The starting design is a 115-residue nanobody that sits against a DUF6624 domain-containing protein from Gammaproteobacteria, using all three CDR loops and part of its framework.

Target sequence: MHQRNASRLKEIIRAHCWPGISLVGEEASKAAWLVAQHSVSEAGFMAECVHLLEEAVAKDDAEGWHLAFLQDRVRTLAGEPQYYGTQFDVDENGWPTPFPIKDPASVNERRAQLGLDSLEERLGQMTEQERKRRANSQHAS

Starting design: EVQLVESGGGLVQTGDSLRLSCAASGSSSGFLIMAWFRQAPGKQRELVARVFFGGNEKYADFAKVRFTISRDTAKQTVYLQMSSLRPEDTAVYYCAVIPIGPLYWGQGTQVTVSS

Predicted complex (target, then binder):
Amino acid sequence: MHQRNASRLKEIIRAHCWPGISLVGEEASKAAWLVAQHSVSEAGFMAECVHLLEEAVAKDDAEGWHLAFLQDRVRTLAGEPQYYGTQFDVDENGWPTPFPIKDPASVNERRAQLGLDSLEERLGQMTEQERKRRANSQHAS
Amino acid sequence: EVQLVESGGGLVQTGDSLRLSCAASGSSSGFLIMAWFRQAPGKQRELVARVFFGGNEKYADFAKVRFTISRDTAKQTVYLQMSSLRPEDTAVYYCAVIPIGPLYWGQGTQVTVSS
């Protein structure tokens, strides 16, 4: 499934560059992004998609947060600090914590440029979701 | 949607070995992290070990000598080999995975080590 979908995306890219919103519509453009996000075994292809997506975002032809997630995915898979804090690990007690972030003092400026909420807001939401999950599991047992 | 199937827990004696398995499915991209945590009654959930997509492993201090984490990427399965078990290892052991999306936990498998 993933390799076949990636092959289809490569064909589209060769013919049309990034399948942006103006070319294929919002839903199809998001589907293309999901294919790239899921191509974890093809690091070179994912990195190529990041560069194409950067150009599309600059023209308002793709969602900024699609770029943020894909770029951070590429960095995290390579063992490098992420730019936007979109990829999360767990700490020693199982609470969400971001993977290392490059220049963390300015991360919220970078997030805002691509339409993301603050890192603190996102972390808070994930932490509350985990707190609720643990409370429900204890109650149900 | 991610689904986790844990197995391998049970009642064992001090000094025994035990292998936990967690088969993960529902993420077409695979998983960045696969991990084991444990929680004894009245205590915080604590990391036992985790393995990153690239193979990098991290262990809690109590687990470094006696426990081994491994993954089979083709099966998307994570294992915890536990050796020289002690009564203080008694806990519910949880599988945890991080795909491209949110964190997912298994339901837990009980490990009880009698003296």

All structures and outcomes here are computed, not measured, and are judged at the predicted interface. Numbering runs sequentially along each chain, without an antibody scheme.

The binder's Leu32, Phe52 and Phe53 gather around target Leu77, while CDR3 sets Ile100 against target Gln37, His38 and Arg73. Binder Arg50 forms a salt bridge with target Asp89, and the framework lies along the target's stretch from Val90 to Gly94. Each trial mutates the working design, the best one so far.

Would L103A, in CDR3, disrupt binding to the target? No, it is predicted to enhance binding. Leucine rests against target Val90, which alanine only grazes. Binder Ile98 now meets Val90, and the backbone of binder Pro99 hydrogen-bonds to target Arg73, so the smaller residue may let the loop settle. L103A joins the working design.

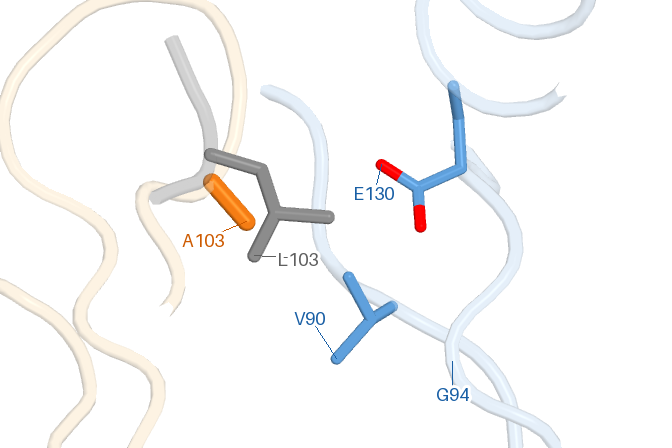
L103A near target Val90, Gly94 and Glu130, with the old side chain gray, the new one orange and target residues blue. Here and below, any dashes link polar atoms that lie close in one sampled model; the description keeps to bonds found in a majority of the models.

How, does G101W in CDR3 change binding? It erodes predicted binding. Glycine has no steady partner, whereas tryptophan reaches target Pro96 and Met126. Binder Arg45 loses its backbone hydrogen bond to target Asn93, suggesting that the added bulk has a cost elsewhere.

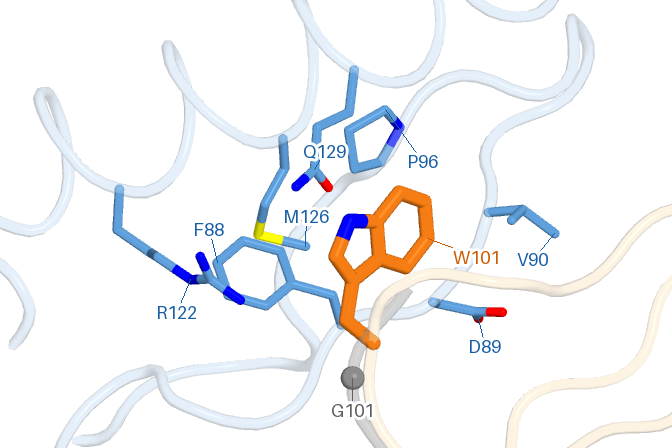
G101W with target Phe88, Pro96 and Met126.

What consequence does I100F have for binding? Modelled binding becomes much stronger. Leaving isoleucine's partners, target Gln37 and His38, phenylalanine nestles among target Thr76, Leu77, Gln87 and Phe99, and its backbone hydrogen-bonds to that of target Phe88. Binder Pro102 also gains target Met126. The ring seems to fill a largely nonpolar pocket between helix and strand. The working design is now L103A/I100F.

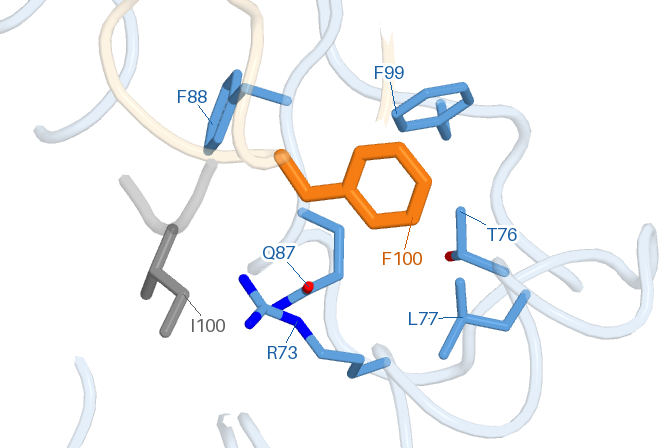
I100F among target Thr76, Leu77, Gln87, Phe88 and Phe99, with the old binder laid onto the new pose.

Would G101Q disrupt binding? Yes, predicted binding is badly disrupted. Glycine lightly brushes target Phe88 and Met126; glutamine brushes only Phe88 and finds no hydrogen bond. Binder Phe100 loses target Phe99, so a side chain here may unsettle the neighbouring ring.

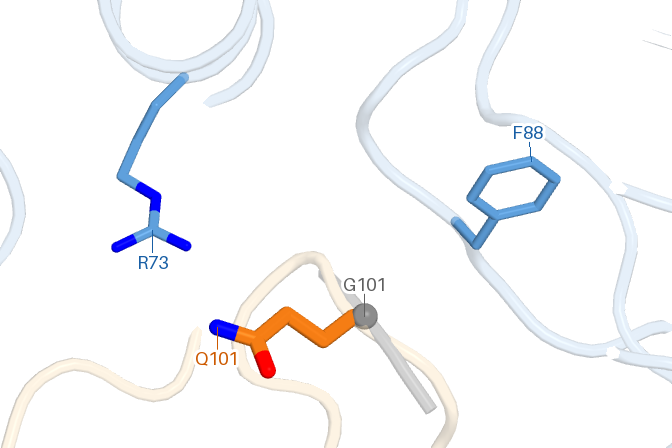
G101Q beside target Arg73 and Phe88.

How does the reversal A103L change binding? It erodes computed binding. Leucine regains firm contact with target Val90, but binder Pro99 loses its hydrogen bond to target Arg73. This mirrors the first trial and supports the idea that alanine helps the loop sit well.

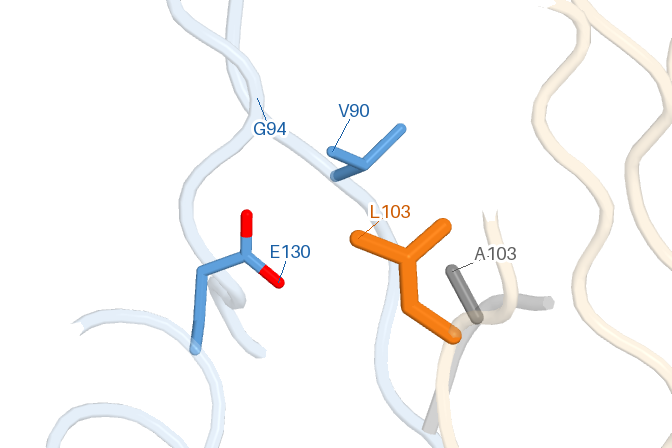
A103L beside target Val90, Gly94 and Glu130.

What does F52L, in CDR2, do to binding? Binding is predicted to become much weaker. Phe52 has no steady target contact in the working design, while leucine touches target Phe99. However, the pose shifts and binder Arg45 loses its bond to target Asn93. The ring may help support the binder's shape.

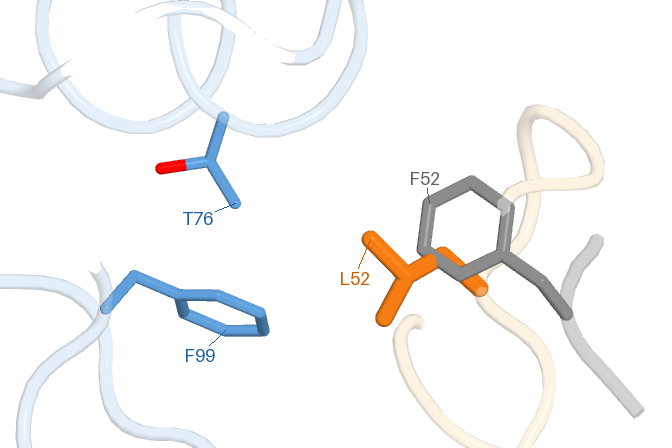
F52L with target Thr76 and Phe99.

Would G101K disrupt binding? Yes, severely, according to the prediction. Lysine keeps only glycine's faint contact with target Phe88 and finds no partner for its charge. Binder Phe100 loses target Thr76, again suggesting a disturbed loop.

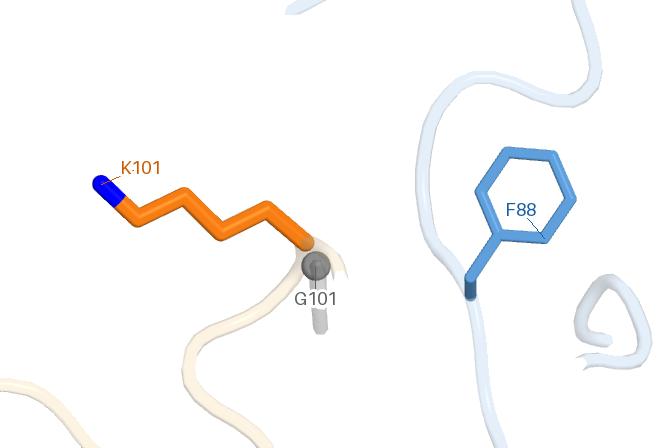
G101K next to target Phe88.

How does I98T, in CDR3, alter binding? It sharply erodes modelled binding. Isoleucine lies against target Val90, whereas the smaller, more polar threonine merely skims target Phe88. Losing that hydrophobic contact is the likely cost.

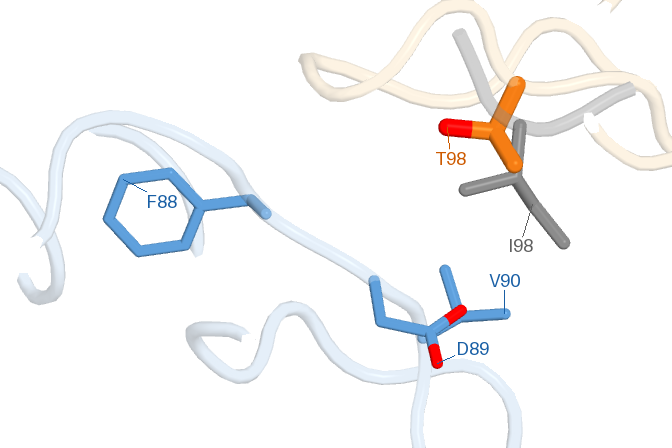
I98T alongside target Phe88, Asp89 and Val90.

What consequence does I33P, in CDR1, have? Essentially none; predicted binding is about the same. Isoleucine only grazes target Asp89 and Phe99, and proline has no steady contact, so there seems little to lose. The working design keeps Ile33.

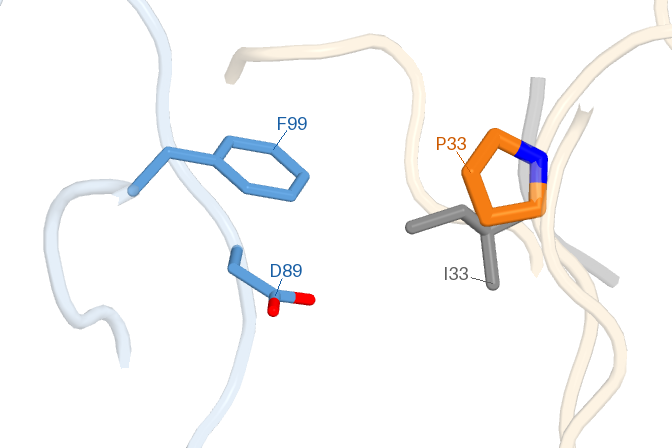
I33P near target Asp89 and Phe99.

Would F53N, in CDR2, disrupt binding? Yes, binding is expected to weaken. Phenylalanine covers Val40 and Ser41 in a target loop, while asparagine holds neither, probably being too short and polar to replace the ring.

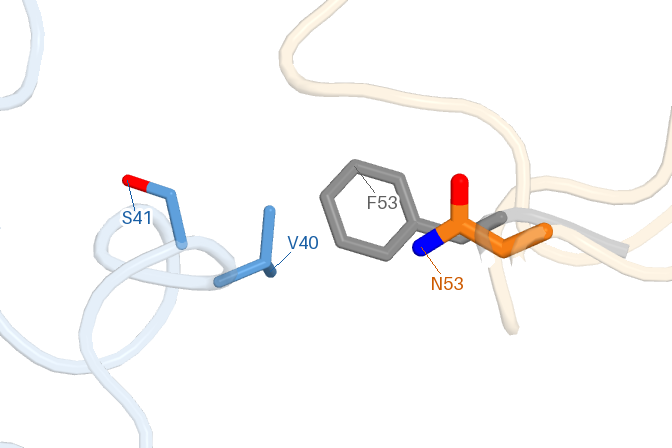
F53N with target Val40 and Ser41.

How does G101L change binding? It greatly erodes predicted binding. Leucine presses on target Phe88 and Met126, which glycine only brushes, but binder Phe100 loses target Thr76 and Leu77. The local gain apparently comes at the expense of a more valuable fit next door.

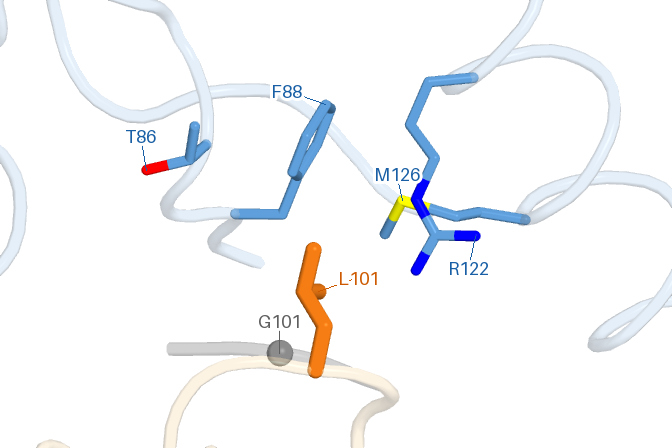
G101L among target Thr86, Phe88, Arg122 and Met126.

What does F100Q mean for binding? Computed binding becomes weaker. Glutamine keeps the backbone bond to target Phe88, hydrogen-bonds to target Gln37 and Gln87, and touches target Phe69. These additions do not appear to repay the ring's lost contacts with target Thr76, Leu77 and Phe99.

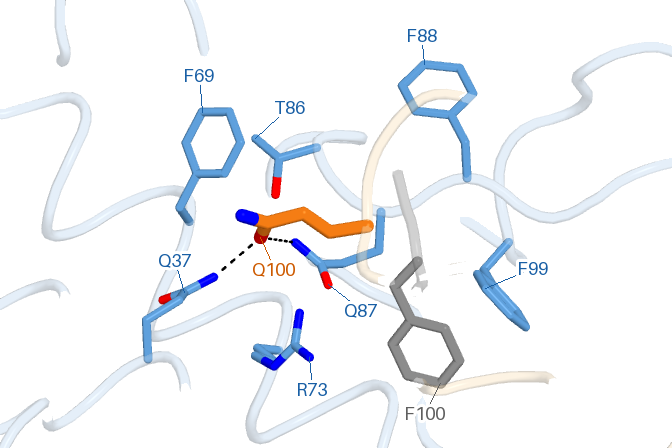
F100Q with target Gln37, Phe69, Gln87, Phe88 and Phe99.

Would F100N disrupt binding? Yes, modelled binding declines. Asparagine leans on target Gln37 and hydrogen-bonds to it, giving up both the ring's pocket and the backbone bond to target Phe88. Neither amide seems a good substitute for a broad nonpolar surface.

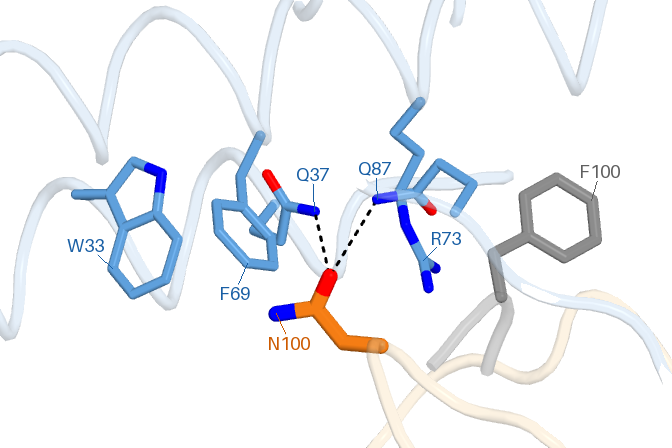
F100N near target Gln37, Phe69 and Gln87, with the old binder laid onto the new pose.

How does G101V affect binding? Predicted binding falls steeply. Valine skims target Phe88, as glycine does, while binder Phe100 again loses target Thr76 and Leu77. Every replacement tried at 101 fares worse, so the loop probably needs glycine's small size or backbone freedom.

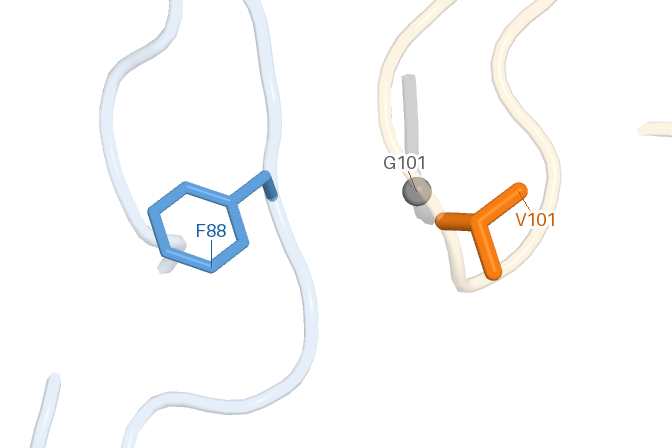
G101V next to target Phe88.

What consequence does P102L, in CDR3, have? Binding becomes much weaker in the model. Proline sits against target Met126, but leucine only grazes it and target Gln129. Binder Phe100 also parts from target Thr76 and Leu77, suggesting that proline's rigidity holds the loop in place.

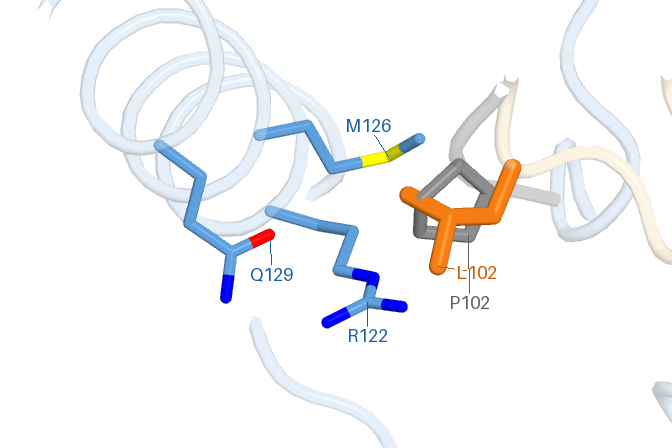
P102L beside target Arg122, Met126 and Gln129.

Would A103S disrupt binding? Yes, the predicted loss is large. Serine keeps alanine's light touch on target Val90 and brushes target Glu130. Yet binder Pro99 loses its bond to target Arg73, and binder Phe100 loses target Thr76. Taken with leucine, this suggests the position needs to be both small and nonpolar.

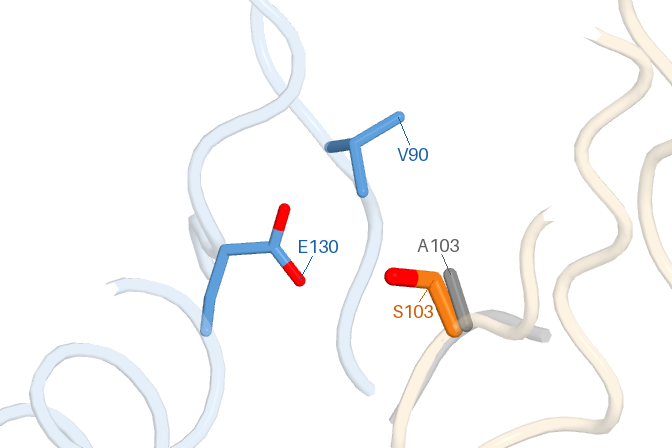
A103S with target Val90 and Glu130.

How does P102F change binding? It greatly erodes computed binding. Phenylalanine preserves proline's contact with target Met126, but binder Phe100 still loses target Thr76 and Leu77. As with leucine, the likely problem is loop shape.

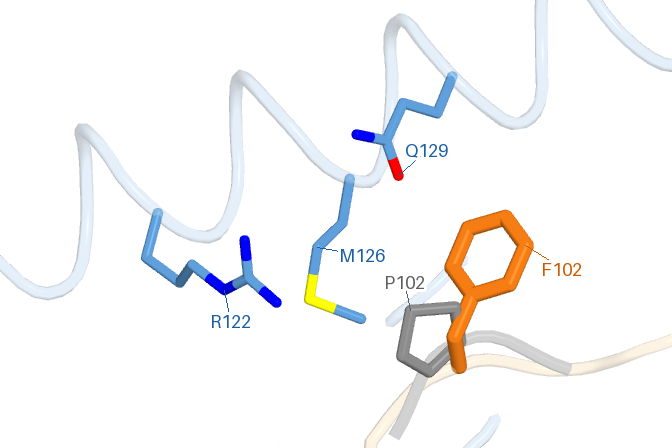
P102F beside target Arg122, Met126 and Gln129.

What does I98F do to binding? It fares far worse in the prediction, which cannot place the binder reliably. Isoleucine fits against target Val90 and a ring may be too bulky there, but there are no trustworthy new contacts to confirm this.

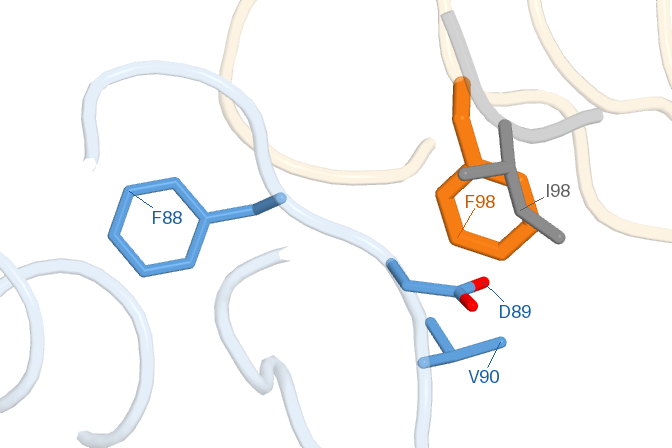
I98F alongside target Phe88, Asp89 and Val90.

The best design overall is L103A/I100F, with a confidently modelled interface and much better predicted binding than the start.

Final design: EVQLVESGGGLVQTGDSLRLSCAASGSSSGFLIMAWFRQAPGKQRELVARVFFGGNEKYADFAKVRFTISRDTAKQTVYLQMSSLRPEDTAVYYCAVIPFGPAYWGQGTQVTVSS

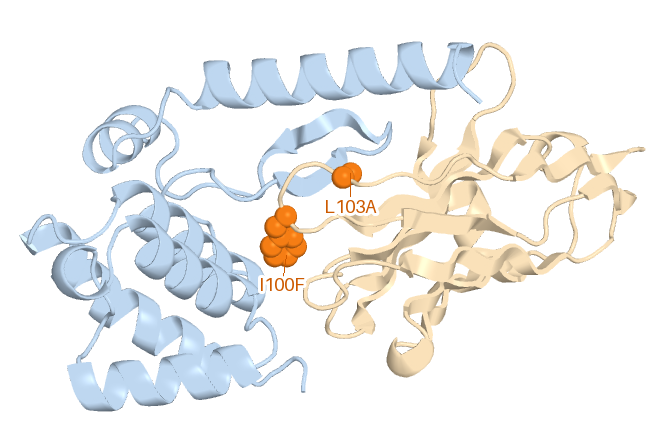
The whole final complex, with the target pale blue, the binder pale orange and the side chains of L103A/I100F as orange spheres.

The predictions favor a binder anchored by CDR3, with phenylalanine at 100 among target Thr76, Leu77, Gln87 and Phe99 and its backbone paired with target Phe88. Around that anchor they favor isoleucine at 98 against target Val90, glycine at 101, proline at 102 against target Met126, and alanine at 103, which appears to help binder Pro99 bond to target Arg73. In CDR2 they favor phenylalanine at both 52 and 53, the latter covering target Val40 and Ser41, while CDR1 position 33 tolerates proline.

The binder's Arg50 salt bridge and its contacts through Leu32, Phe37, Arg45, Leu47 and Trp105 complete the interface, though no trial tests them. The predictions argue against polar replacements at 53, 98, 100 or 103, against extra bulk at 98 or from 101 to 103, and against gaining a local contact at the cost of the fit of binder Phe100.